Target, a cytoplasmic protein: MQTFLPYADFEKTAKCLDWRRLGNQRVEAMLIIKNLEGERDSWYHHPAVQMWRGYIDALKLYFNVISKEWEHRGFEHNLGYYDVDSEQMEFPPWLGDELFHKSHKSNLLRKDPDFYSQYGWDVPADLDYVWPIEQNR

Starting binder: SERARRLLRQALELIREMIEENDTDTLGLVYEKIFEPDRDPELERLIDDVYAKSFDPEARRAALRRLAEGVERRLAQ

All structures and binding effects described here came from computation rather than measurement.

The first variant made the replacements L29M/F55Y, and predicted affinity fell relative to the starting design, which remained the reference. In binder helix 2, L29 had rested against target G23, N24 and W70, whereas methionine traded W70 for W19. In the loop after helix 3, tyrosine only grazed target H46 and P47 and lost the phenylalanine's contact with W131. Either change in fit could have been responsible.

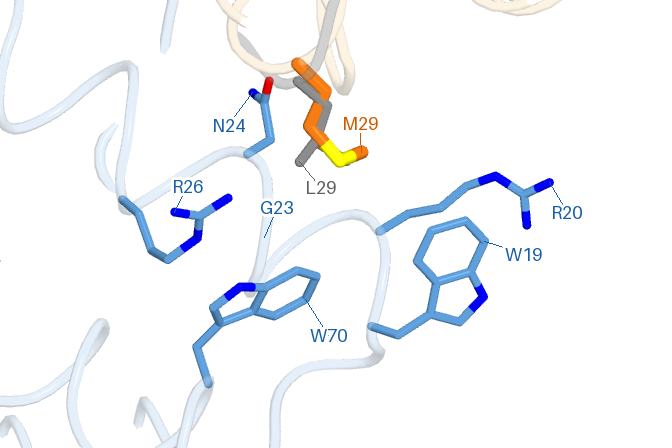
L29M beside target W19, G23, N24 and W70, with the old side chain gray, the new one orange and target residues blue. Throughout, dashed lines are the polar contacts of just the one model drawn; the text counts only contacts that most of the models share.

With T24V/L27V/L29S/E32Q, predicted affinity also fell. Binder positions 24 and 27 behaved much as before, but the small, polar S29 gave up leucine's nonpolar contacts. Further along helix 2, E32 had formed a salt bridge with target R26, while neutral glutamine offered hydrogen bonds to R26 and N78. Poorer packing and the missing charge pair were both plausible costs.

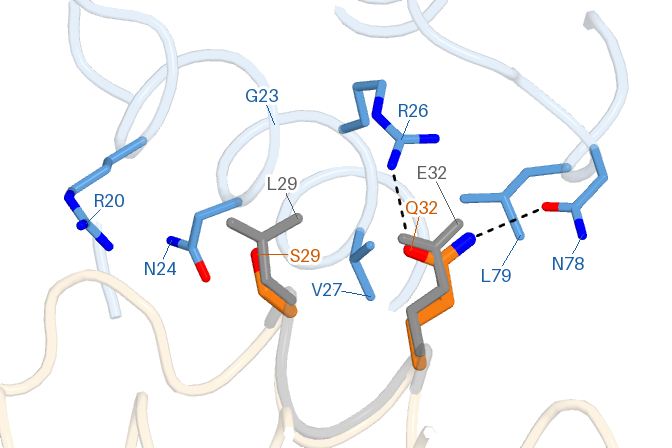
L29S/E32Q near target G23, N24, R26 and N78.

E36Y/Y51L lowered predicted affinity. Binder Y36 touched target N78 and removed a negative charge from the vicinity of target E76. In helix 3, Y51 had lain against target M1, E28 and W43 and hydrogen-bonded to E28. Leucine, with neither ring nor hydroxyl, kept only M1 and W43, making it the likelier source of the loss.

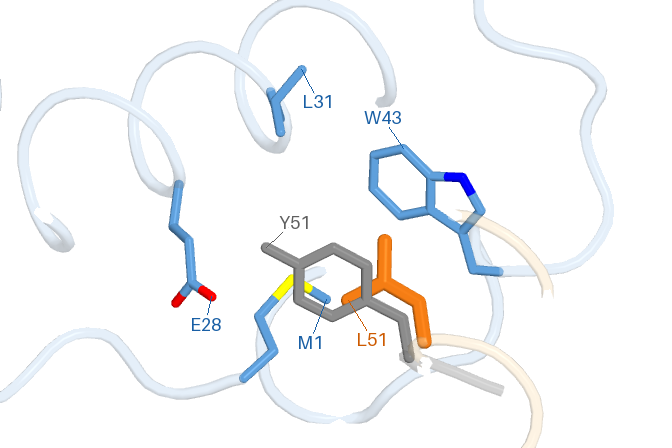
Y51L among target M1, E28, L31 and W43.

Predicted affinity fell steeply for T24F/L29M/Y51F/S54L. Binder F24 made only glancing contact, and L54 leaned on target M1. M29 again lacked the contact with target W70, and F51, without a hydroxyl, lost the hydrogen bond to target E28. The added hydrophobic bulk apparently did not make up for these specific interactions.

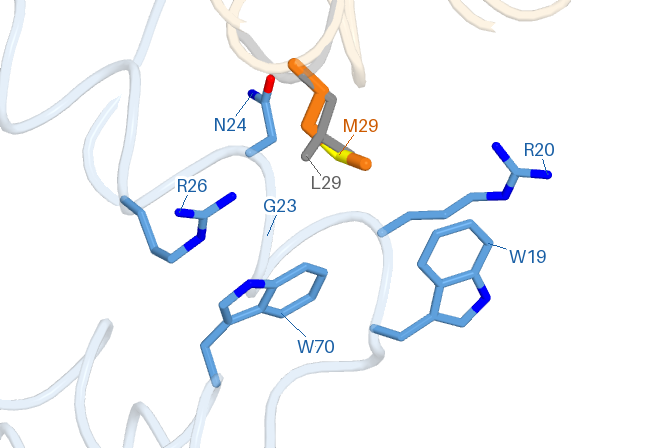
L29M shown with target G23, N24 and W70.

G28V/L29E/E36L/F55Y produced a large fall in predicted affinity. Binder G28, near the start of helix 2, had hydrogen-bonded to target N24 through its backbone. Valine pressed against target N24 and V27 instead, and the backbone bonds from both positions 27 and 28 disappeared, suggesting crowding. E29 exchanged nonpolar packing for a salt bridge with target R20, while binder E17 lost its own bridge to that arginine.

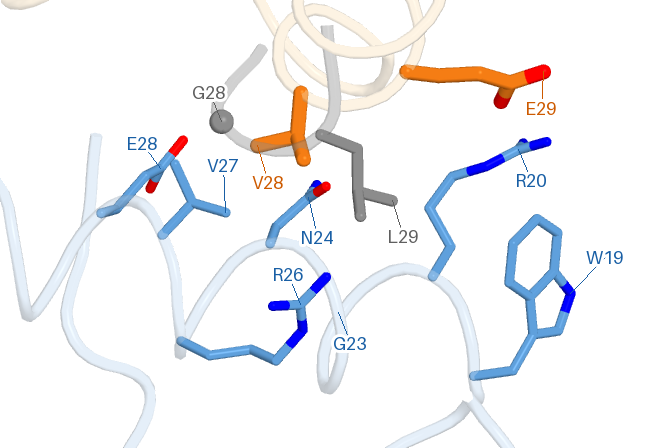
G28V/L29E facing target R20, G23, N24 and V27.

For G28K/E32D/D48V/F55A, predicted affinity dropped sharply. No binding arrangement could be predicted reliably, so the new contacts were unknown. The variant put a long side chain at the close approach to target N24, shortened the acid facing target R26 and removed the ring at position 55. It also eliminated D48 in helix 3, which had paired with target R40 and hydrogen-bonded to S42 and W43.

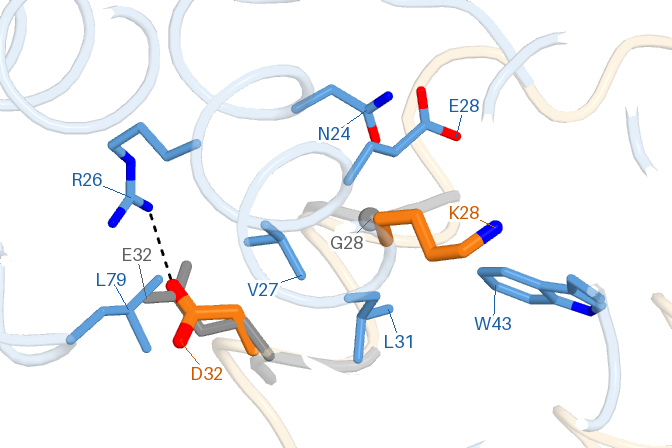
G28K/E32D with target N24, R26 and V27.

The pair E32Y/S54G sent predicted affinity far below the reference. Binder Y32 lay against target N78 and L79, abandoning the salt bridge to R26 and the contact with V27. G54 lost only a faint touch on target H46, although glycine can also loosen a loop, and binder E44 parted from target R40. An aromatic ring seemed a poor substitute for the acid at position 32.

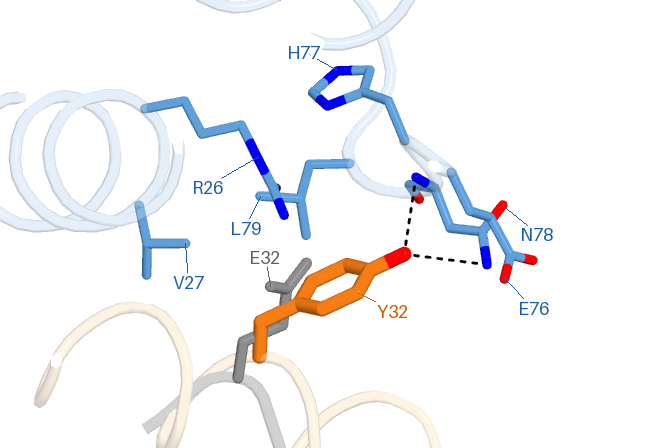
E32Y between target R26, V27, N78 and L79.

T24S/T26S/G28D/F55G likewise brought a steep fall in predicted affinity, and the binder could not be placed with confidence. In the reference, loop residue T26 had touched target R20, and G28 had sat directly against target N24. Aspartate may not have fitted that narrow space, but the simultaneous trimming of the other side chains left the cause open.

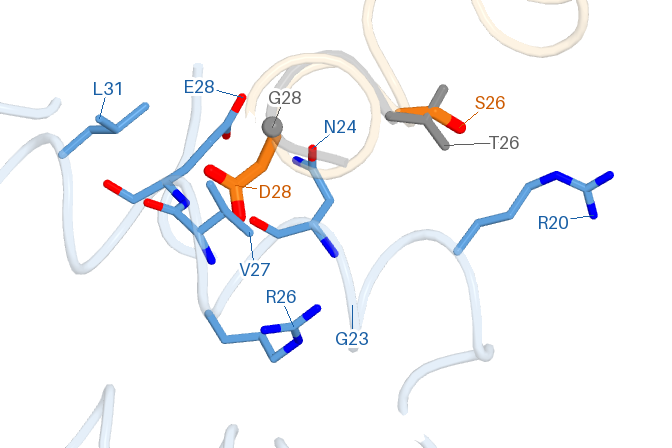
T26S/G28D laid onto the earlier design's pose, near target R20, N24 and V27.

E36Y/D48E left predicted affinity essentially unchanged, and the starting design stayed the reference. Binder E48 preserved the salt bridge with target R40 and the hydrogen bonds to S42 and W43, so this site appeared to accept either acid. Y36 touched target L79. Its tolerance here strengthened the suspicion that Y51L had caused the earlier fall with E36Y/Y51L.

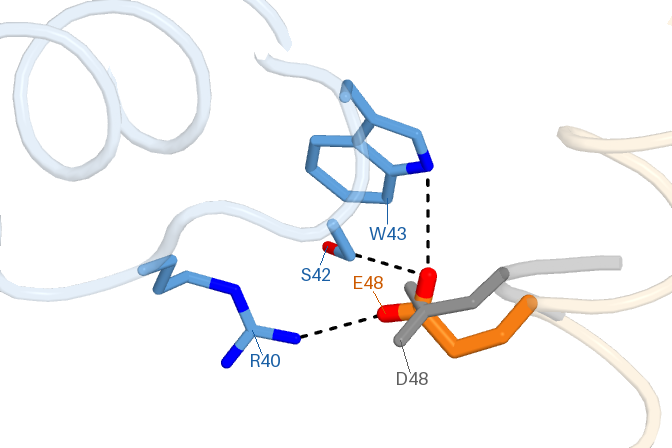
D48E next to target R40, S42 and W43.

Predicted affinity declined with D23E/D25I/E32D/E44D. In the loop before helix 2, binder D25 had formed salt bridges with target R21 and K111. Isoleucine occupied the same place but could not pair with either charge. E23 gained a bridge to K111, and the shortened acids at 32 and 44 kept their partners, so the lost charge at 25 was the most evident liability.

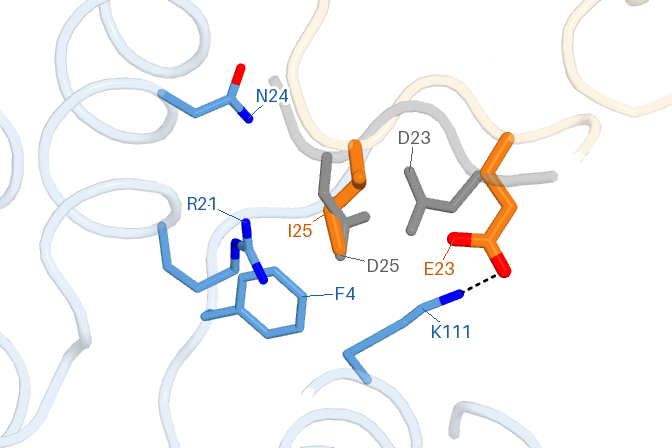
D23E/D25I alongside target R21, N24 and K111.

D25Q/L29K/E32G/E44Q cut predicted affinity heavily and yielded no trustworthy model of the complex. It removed the binder acids that had faced target R21, K111, R26 and R40, and put a positive charge in place of L29. Such a shift would be expected to suit this arginine-rich surface poorly.

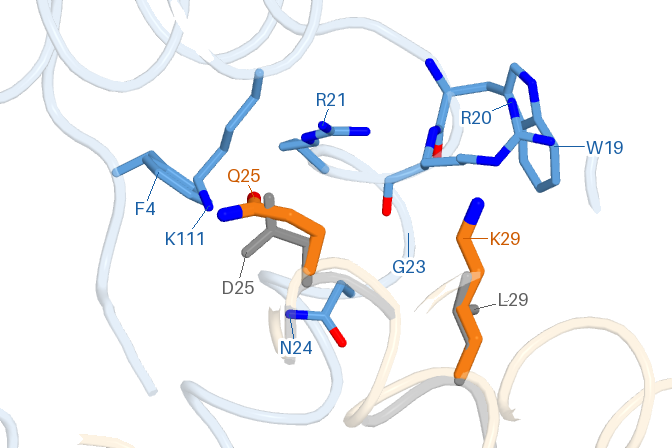
D25Q/L29K superimposed on the earlier design's pose, with target R20, R21, N24 and K111.

A large fall in predicted affinity followed T26D/Y51E/S54K/F55D. Binder E51 found hydrogen bonds to target H46 and the M1 backbone, but placed a negative charge beside target E28, where tyrosine had donated a hydrogen bond. Repulsion there probably contributed. D26 loosened the contact with target R20, K54 made only slight contact, and D55 made none that persisted.

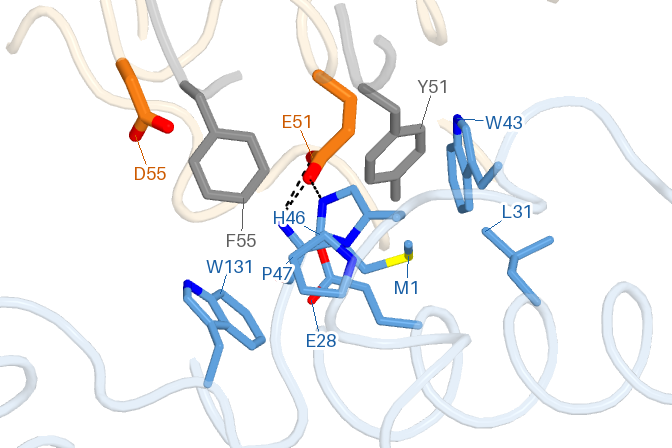
Y51E/F55D around target M1, E28, H46 and W131.

With L29I/Y31S/E32D/Y51F, predicted affinity went down. Binder I29 shifted from target N24 and W70 toward W19 and R20. S31 lost the tyrosine's contacts with target V27, L31 and R40, and D32 still paired with target R26 but no longer reached V27. F51 remained well surrounded yet lacked the hydrogen bond to target E28. Several modest losses may have added up.

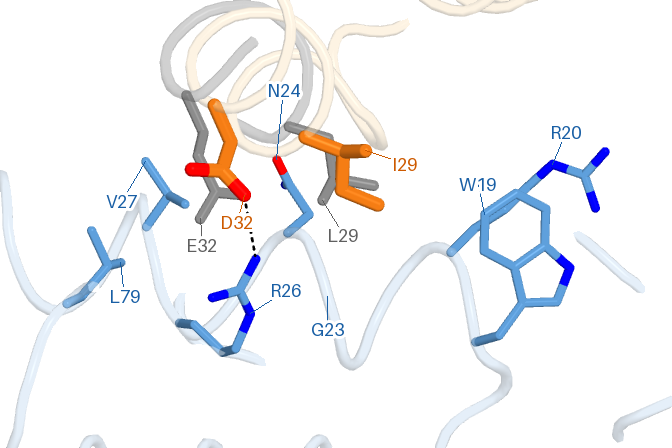
L29I/E32D near target W19, R20, R26 and V27.

Q10E/F35Q raised predicted affinity, and this variant became the reference. Neither position, in helices 1 and 2 respectively, touched the target steadily before or after. Elsewhere, binder D23 gained a salt bridge with target K111 and E36 moved away from target E76, although E44 lost its bridge to target R40. A more negative binder might have complemented the basic site better, but direct contacts did not explain the gain.

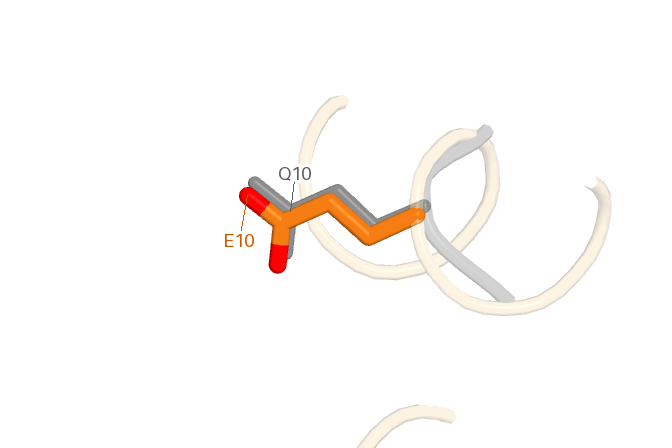
Q10E, with no target residue close enough to be drawn.

On that background, M18D/P37A/R39P/E58A made predicted affinity rise again, and these replacements were carried into a new reference. None of the positions, spread over helices 1, 2 and 4 and the loop after helix 2, contacted the target steadily. Binder E44 regained its bridge to target R40, Y51 added contact with target L31, and D23 hydrogen-bonded to K111 through a backbone group, while binder R3 and T24 lost polar contacts. The benefit was presumably indirect, perhaps through binder shape or charge.

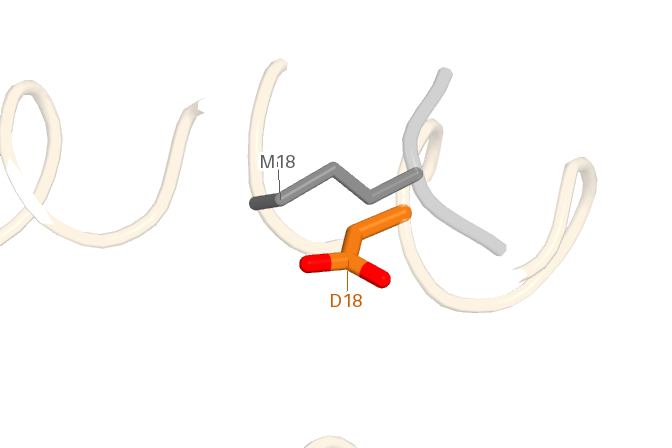
M18D, with no target residue near enough to appear.

A37V/Y51E/F55D/A62E reduced predicted affinity from this new level. Binder positions 37 and 62 stayed clear of the target. As before, E51 brought a like charge up to target E28, and D55 gave up the contacts with target H46, P47 and W131. The repeated pattern suggested that this patch was unsuited to added acids.

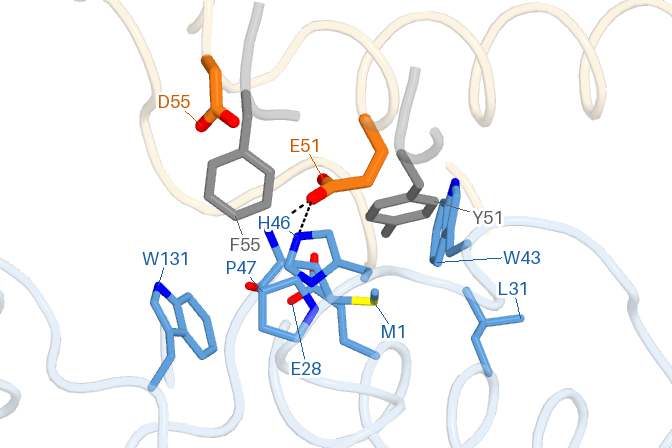
Y51E/F55D shown with target E28, W43, H46 and P47.

Predicted affinity fell a long way with R3E/D25P. Binder R3, in helix 1, had only brushed target E76, and E3 made no lasting contact. P25 still lay against target F4, R21 and K111 and kept the backbone bond to N24, but the salt bridges vanished. As with isoleucine, filling the space seemed insufficient without the charge, and proline may also have strained the loop.

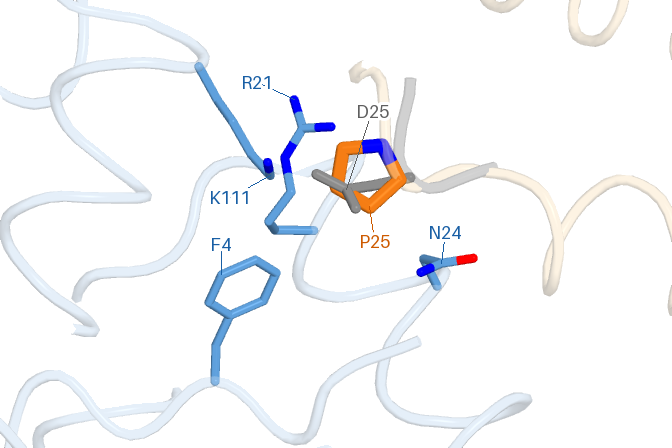
D25P against target F4, R21, N24 and K111.

D23E/F55A held predicted affinity about level, so the reference was retained. Binder E23 kept the backbone hydrogen bond with target K111. A55 lost the contacts with target H46, P47 and W131 at no evident net cost. Unless E23 compensated, the ring mattered less than its contacts implied, and earlier falls involving position 55 probably owed much to the accompanying replacements.

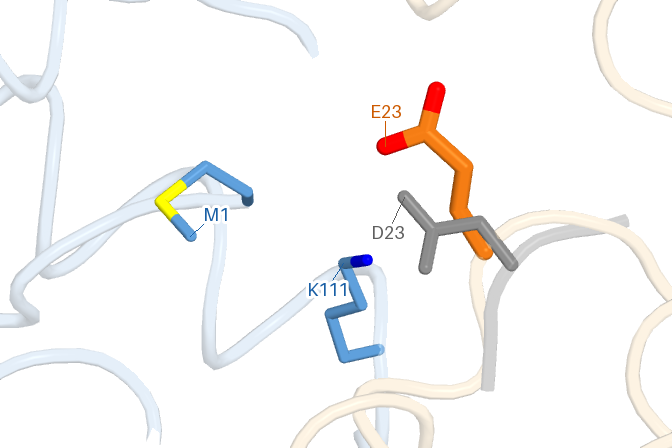
D23E near target M1 and K111.

The best design overall was therefore Q10E/M18D/F35Q/P37A/R39P/E58A, with a confidently modelled interface and a predicted affinity far above that of the starting binder.

Final binder: SERARRLLREALELIREDIEENDTDTLGLVYEKIQEADPDPELERLIDDVYAKSFDPAARRAALRRLAEGVERRLAQ

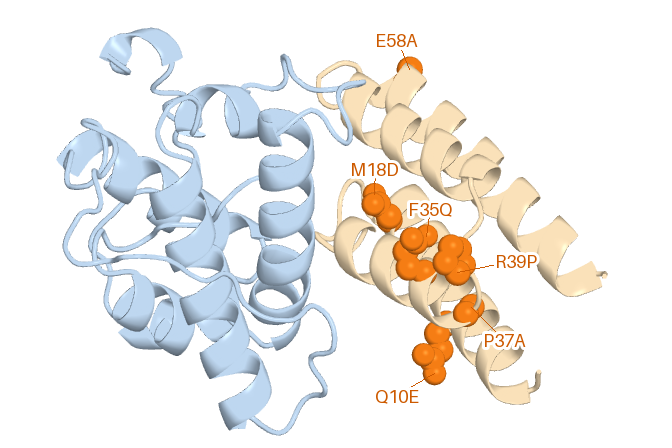
The whole final complex, with the target pale blue, the binder pale orange and side chains that differ from the start as orange spheres.

Taken together, the predictions favored a binder that met this target's basic residues with acids: D25 against target R21 and K111, E32 against target R26, and aspartate or glutamate at 48 against target R40. Binder E17 and E44 added bridges to target R20 and R40, although the latter appeared dispensable. The predictions also favored glycine at 28, letting the start of helix 2 hydrogen-bond to target N24, leucine at 29 against target G23 and N24, and tyrosine at 51, with its ring on target M1, L31 and W43 and its hydroxyl on E28. Binder Y31 and F55 supplied further packing, with weaker evidence that either was needed.

The changes to avoid were a side chain at 28, loss of charge at 25 or 32, substitutes for L29, and an acid or a missing hydroxyl at 51. Since every variant combined replacements, these preferences were inferred from recurring patterns. The predicted gains came from keeping that core intact and changing positions outside the interface.